# Replacements in a minibinder against Regulator of RpoS

Target, the bacterial Regulator of RpoS: MDKMKILIAEDNSFSRKFYDTYISGDVFSKQFAVNGFEALEIYGNWKPDILLLDLMMPVMSGQEVLQEIRETRKDIATTIIVSSLSSHRDDVALCARFGVQGYLVKPLNPREISRTLLDLYVKANPRKAPEIEALAKRL

Starting binder: GLEEALRRYRAAKREVNRLNKKYDRILESREENGDDSEAGEAEQRRTENQHYAALVRLQQAKQALQAQ

Predicted structure:
């Protein structure tokens, strides 16, 4: 199975290095966006399997990215996982409104992050479970 | 007020920037020296935890500033 494509939209350089370090390069092909506009450009051109999205980006917020993907472009299939520094009821409601497949509170466990992303993807795409289980053996 | 919220935001941002540089130095040093030791891993993890705590404080300061 080819690597899974994950687009990581995160404006904080430490968080991007953290993700680049701990999200497995054997399992994932990774691209990074530092703001919502860049995220939408890569999303449209590269067509990732997973979008890992920080809601608190500058220039174009994660909420605006969600709205563009789900409402303007009518894409309900791309697996979107939101990351946040705190659990907040407004963020949970936002995730439900836009059909977000996962909500992760930072800090993420370095040893578990790749497995967590795969598990969330399988939950959103259950027909992919055999392929993802095989890929997960590379962890 | 606004002035105090700005000062707190700027201080929180400086601390995040400081920890960015510290983390970069730790990663670079470990690569250069081939450091796979438990002590090196512990230092790296401590810095990561400090960084996330600083990011939380920055988020809180940003929210307080936006409430002005």
């Amino acid at each position: 199975m080819d690597k899974m494509k994950i687009l990581i939209a995160e404006d904080n350089s430490f968080s991007r290095k953290f993700y680049d370090t701990y999200i497995s390069g054997d399992v994932f092909s990774k691209q990074f966006a530092v703001n919502g506009f860049e995220a939408l450009e890569i999303y449209g051109n590269w067509k990732p399997d997973i979008l890992l999205l920080d809601l608190m980006m500058p220039v174009m917020s994660g909420q605006e990215v969600l709205q563009e993907i789900r409402e303007t472009r009518k894409d309900i299939a791309t697996t979107i996982i939101v990351s946040s520094l705190s659990s907040h009821r407004d963020d949970v409601a936002l995730c439900a409104r836009f059909g977000v497949q996962g909500y992760l509170v930072k800090p993420l466990n370095p040893r578990e992050i790749s497995r967590t992303l795969l598990d969330l993807y399988v939950k959103a795409n259950p027909r992919k479970a055999p392929e993802i289980e095989a890929l997960a053996k590379r962890l | 007020g606004l002035e105090e919220a700005l000062r707190r935001y700027r201080a929180a941002k400086r601390e995040v920037n400081r920890l960015n540089k510290k983390y970069d130095r730790i990663l670079e040093s470990r690569e250069e020296n081939g450091d796979d030791s438990e002590a090196g891993e512990a230092e790296q993890r401590r810095t990561e935890n400090q960084h996330y705590a600083a990011l939380v404080r920055l988020q809180q300061a940003k929210q307080a500033l936006q409430a002005q």

All structures and outcomes here are computed predictions, and none has been tested by experiment.

1. What does Leu55Tyr do to the starting binder, the first parent? Prediction: It is expected to reduce affinity. Leu55, on the binder's second helix, lies against target Asn12, Phe14 and Leu85, whereas the tyrosine candidate cannot be placed reliably on the target. The larger ring may not fit this space. The parent stays.

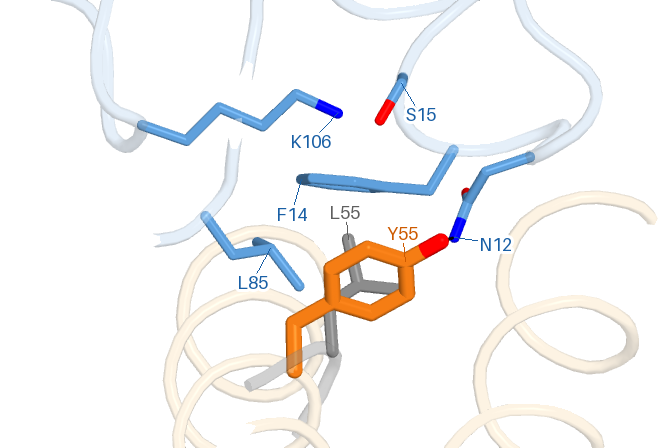
Leu55Tyr near target Asn12, Phe14 and Leu85, with the old side chain gray, the new one orange and target residues blue. Dashes in these pictures mark polar contacts in a single prediction; the description keeps to bonds found in a majority of the models.

2. How does Glu48Leu, also on the second helix, fare? Prediction: Affinity is expected to fall, so the parent is kept. Binder Glu48 rests against target Phe14, Phe18 and Tyr22 and hydrogen-bonds to Tyr22. Leucine cannot make that bond, which may explain the loss, although this candidate's binding geometry is uncertain.

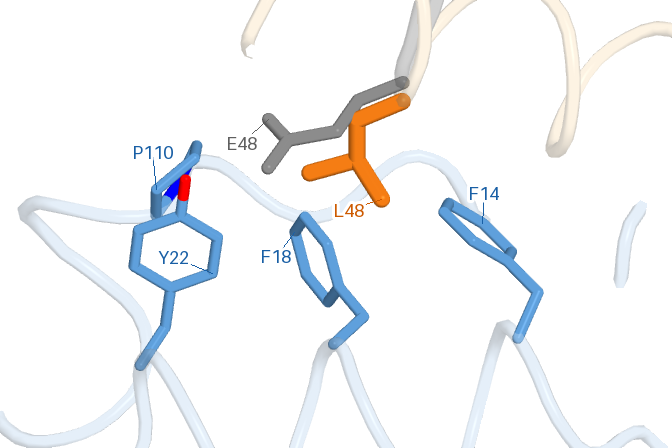
Glu48Leu laid onto the parent's pose, beside target Phe14, Phe18 and Tyr22.

3. What follows when Tyr52Phe removes a hydroxyl from the second helix? Prediction: This replacement is expected to enhance affinity. The ring keeps its contacts with target Phe14, Phe18, Lys106 and Pro107, though both it and binder Gln59 lose contact with target Leu85. These largely nonpolar surroundings may suit a ring with no hydroxyl to bury. The candidate becomes the parent.

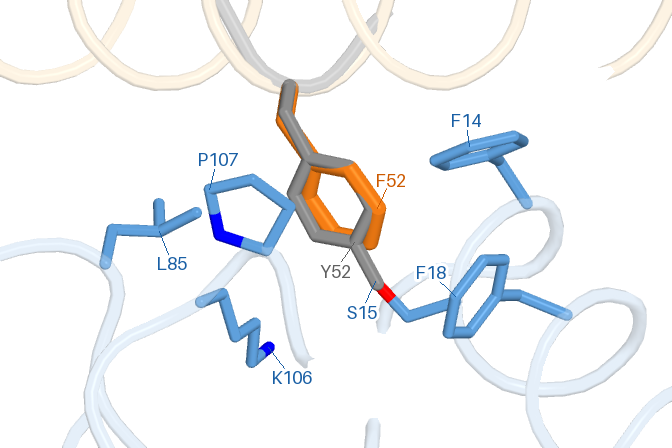
Tyr52Phe among target Phe14, Phe18, Leu85, Lys106 and Pro107.

4. What is the effect of Glu48Ile? Prediction: It is expected to reduce affinity greatly, and it is not kept. No dependable arrangement of the complex emerges. Isoleucine offers hydrophobic surface to the target's aromatic rings, but like leucine it lacks an acceptor for the hydroxyl of target Tyr22, a plausible shared cause.

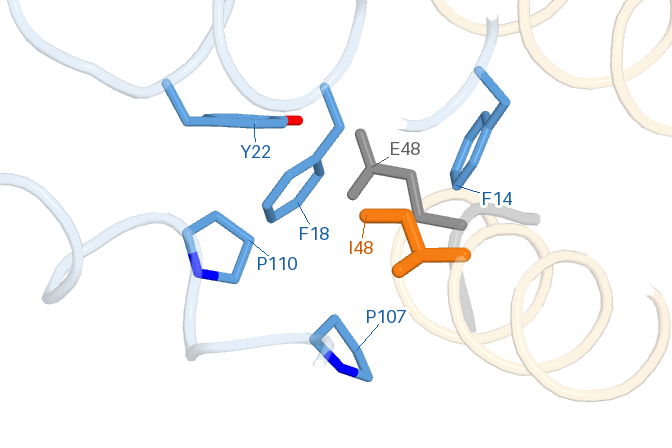
Glu48Ile beside target Phe14, Phe18 and Tyr22.

5. How does the binder respond to Asn20Asp on its first helix? Prediction: Enhanced affinity is expected, and the replacement is carried forward. Asparagine only grazes target Phe14; aspartate grazes both Ser13 and Phe14, and binder Gln59 regains contact with target Leu85. These small changes explain little, though the new negative charge may be attracted to target Lys17.

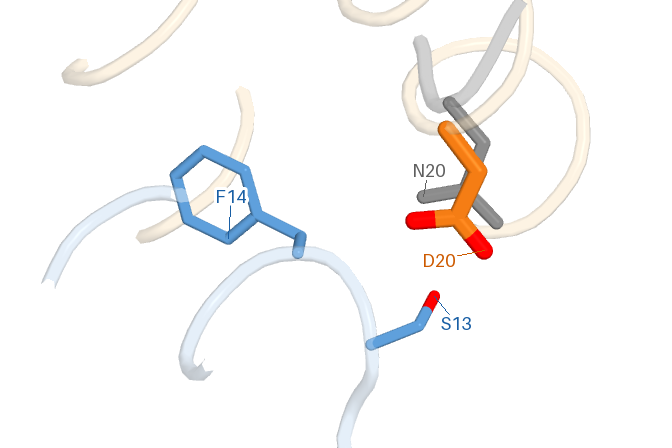
Asn20Asp next to target Ser13 and Phe14.

6. What happens with His51Ala on the second helix? Prediction: It is expected to enhance affinity greatly. Alanine still sits against target Phe14, as histidine does. Meanwhile binder Asp20 settles against that same ring, hydrogen-bonds to target Ser13 and forms a salt bridge with target Lys17. Removing bulk probably lets the binder seat more closely, so that a replacement on one helix improves contacts on the other. This candidate is the new parent.

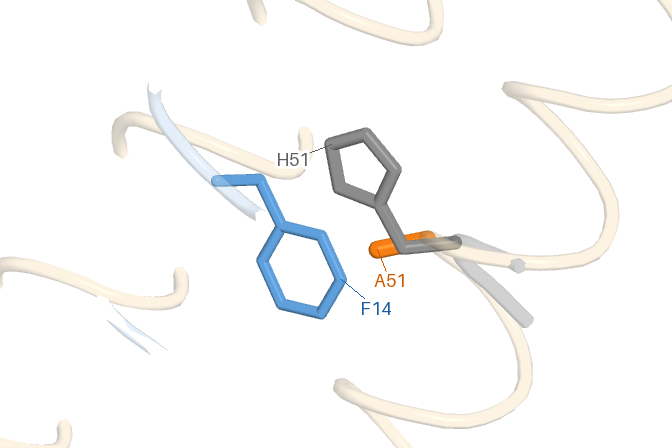
His51Ala beside target Phe14.

7. Does Gln63Glu, near the end of the second helix, alter binding? Prediction: Affinity is expected to stay about the same. Neither side chain holds a lasting contact with the target, so the added charge apparently has no partner. The parent keeps Gln63.

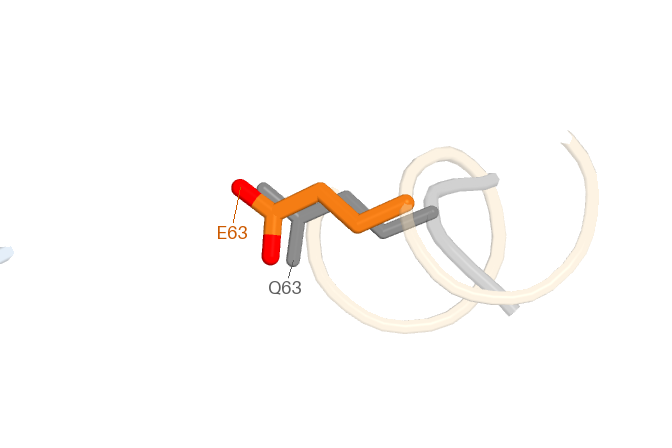
Gln63Glu, with no target residue close enough to draw.

8. How does Glu48Val compare with the parent? Prediction: A large reduction in affinity is expected, and Glu48 stays. Valine still meets target Phe14, Phe18 and Tyr22, but the hydrogen bond to Tyr22 is gone. A new one between binder Tyr23 and target Thr21 does not compensate. This suggests that nonpolar contact alone is insufficient at position 48.

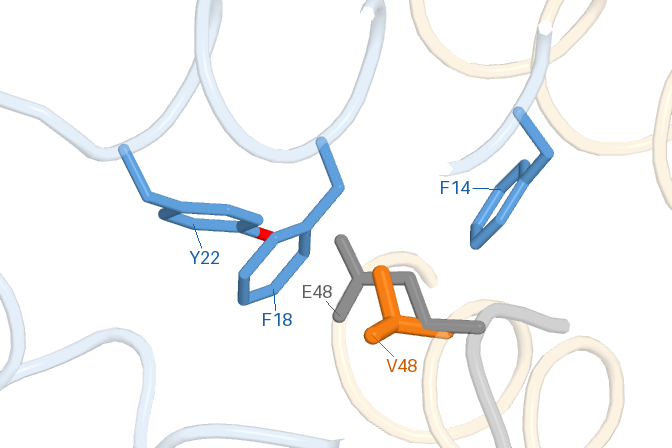
Glu48Val facing target Phe14, Phe18 and Tyr22.

9. What comes of exchanging an aromatic side chain for an aliphatic one in Phe52Leu? Prediction: The exchange is expected to reduce affinity sharply. Leucine keeps the contacts with target Phe14, Lys106 and Pro107 but no longer reaches Phe18. A broad, flat ring seems necessary to span this patch, and the parent retains Phe52.

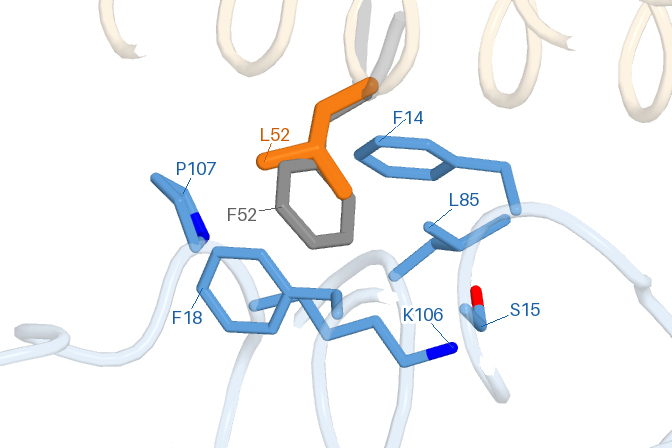
Phe52Leu among target Phe14, Phe18, Lys106 and Pro107.

10. What does Leu55Val do? Prediction: Much weaker binding is expected, so Leu55 remains. The shorter valine touches target Asn12 and Leu85 but loses Phe14. Taken with the tyrosine candidate, this points to a size requirement: leucine appears long enough to reach the target's ring without crowding the site.

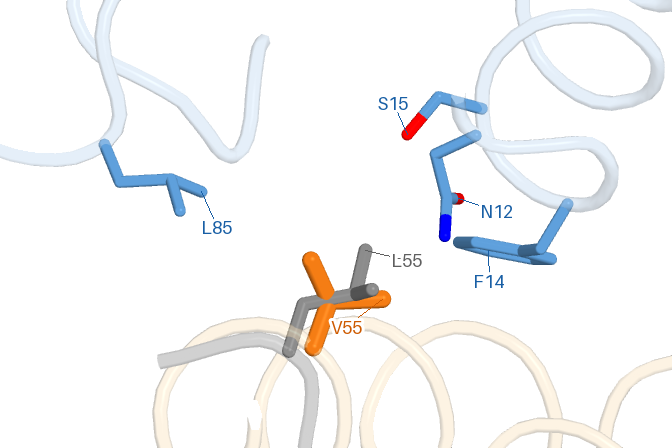
Leu55Val near target Asn12, Phe14 and Leu85.

11. How does the neighboring replacement Val56Ala fare? Prediction: It is expected to leave affinity essentially unchanged. Valine lies against target Leu85, which alanine only brushes, while binder Asp20 gains a hydrogen bond to the backbone of target Phe14. The changes may offset each other, or both may matter little. The parent stands.

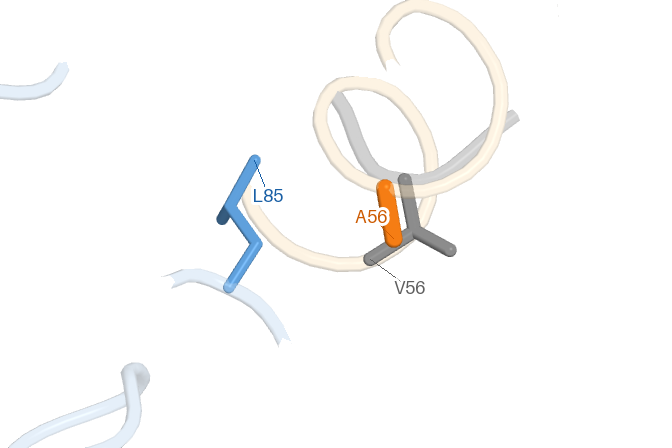
Val56Ala beside target Leu85.

12. What results from Asn49Leu on the second helix? Prediction: No appreciable change in affinity is expected. Asparagine has no persistent target contact, and leucine makes only a glancing one with target Pro107. It probably buries too little of its hydrophobic surface to help, and it is not adopted.

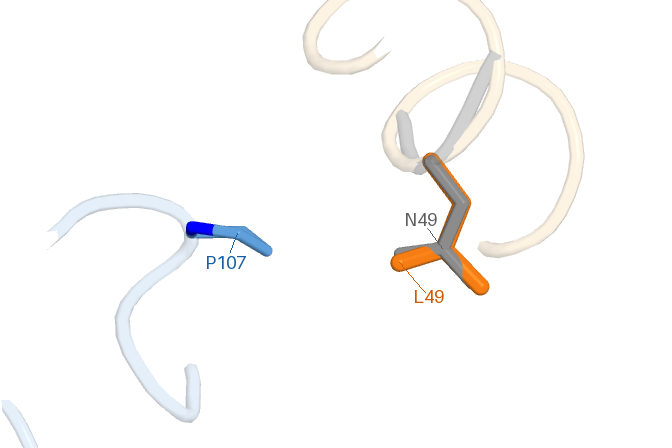
Asn49Leu near target Pro107.

13. How does Ala51Lys affect the complex? Prediction: It is expected to reduce affinity greatly, leaving the parent in place. Alanine fits against target Phe14, while the lysine candidate has no trustworthy placement. A long, charged side chain probably suits this spot poorly, in keeping with the predicted advantage of alanine over histidine.

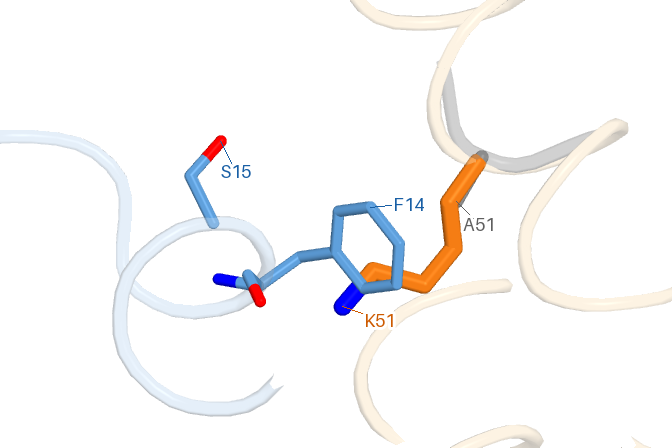
Ala51Lys laid onto the parent's pose, near target Phe14 and Ser15.

14. What is the effect of Glu41His, earlier in the second helix? Prediction: Expected affinity is about level with the parent's. Glutamate just skims target Arg111, and histidine makes no stable contact. Despite their opposite charges, the glutamate and arginine seem to contribute little as a pair. Glu41 is retained.

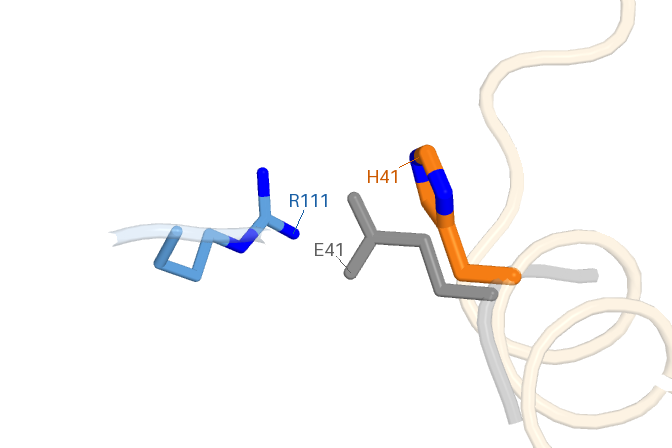
Glu41His near target Arg111.

15. Does shortening a second-helix side chain with Gln59Ser matter? Prediction: Affinity is expected to hold roughly steady. Glutamine leans on target Leu85, which serine scarcely reaches. As with Val56Ala, loosening a contact with this leucine appears tolerable. The parent is unchanged.

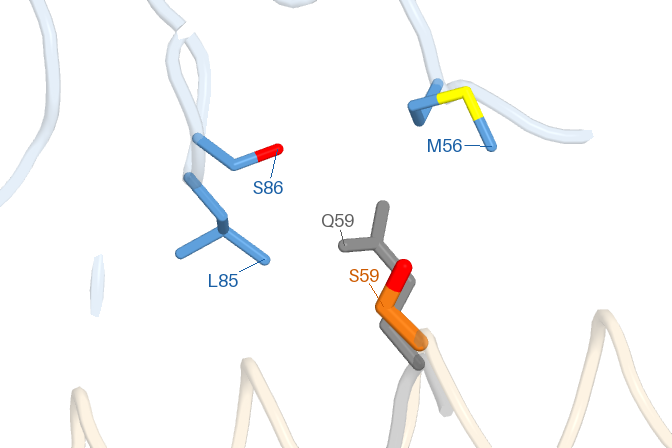
Gln59Ser near target Met56, Leu85 and Ser86.

16. What does Glu48Leu do in the current parent, which carries Asn20Asp+His51Ala+Tyr52Phe? Prediction: Here it is expected to reduce affinity greatly, and it is not kept. The candidate's position on the target is again uncertain. The improvements elsewhere apparently cannot stand in for the hydrogen bond between binder Glu48 and target Tyr22.

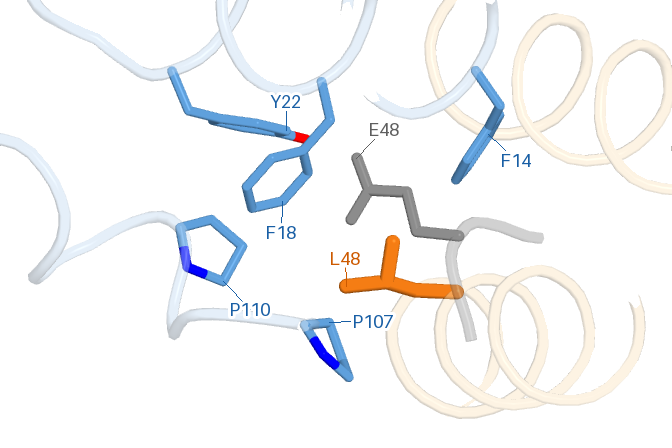
Glu48Leu beside target Phe14, Phe18, Tyr22 and Pro107.

The best design overall is candidate 6, with Asn20Asp+His51Ala+Tyr52Phe. Its interface is modelled with confidence, and it is expected to bind far more strongly than the starting binder.

Final binder: GLEEALRRYRAAKREVNRLDKKYDRILESREENGDDSEAGEAEQRRTENQAFAALVRLQQAKQALQAQ

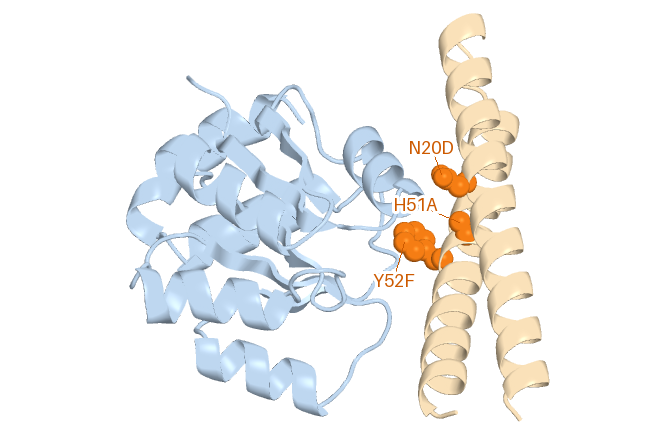
The final complex, with the target pale blue, the binder pale orange and side chains that differ from the start as orange spheres.

The predictions favor a binder that surrounds target Phe14 with closely fitted side chains. On the second helix, that means glutamate at 48 to hydrogen-bond with target Tyr22, a small alanine at 51, phenylalanine at 52 to span target Phe14, Phe18, Lys106 and Pro107, and leucine at 55 to bridge target Phe14 and Leu85. On the first helix, they favor aspartate at 20, which engages target Ser13 and Lys17 once position 51 is alanine.

Binder Tyr23 lies against target Phe14 and Lys17, binder Asp24 forms a salt bridge with that lysine, and binder Gln44 hydrogen-bonds to target Tyr22, but no candidate tests their importance. Binder positions 41, 49, 56, 59 and 63 each tolerate the one replacement tried. The predictions argue against aliphatic side chains at 48, bulky ones at 51, loss of the ring at 52, and either a shorter or a much larger side chain at 55.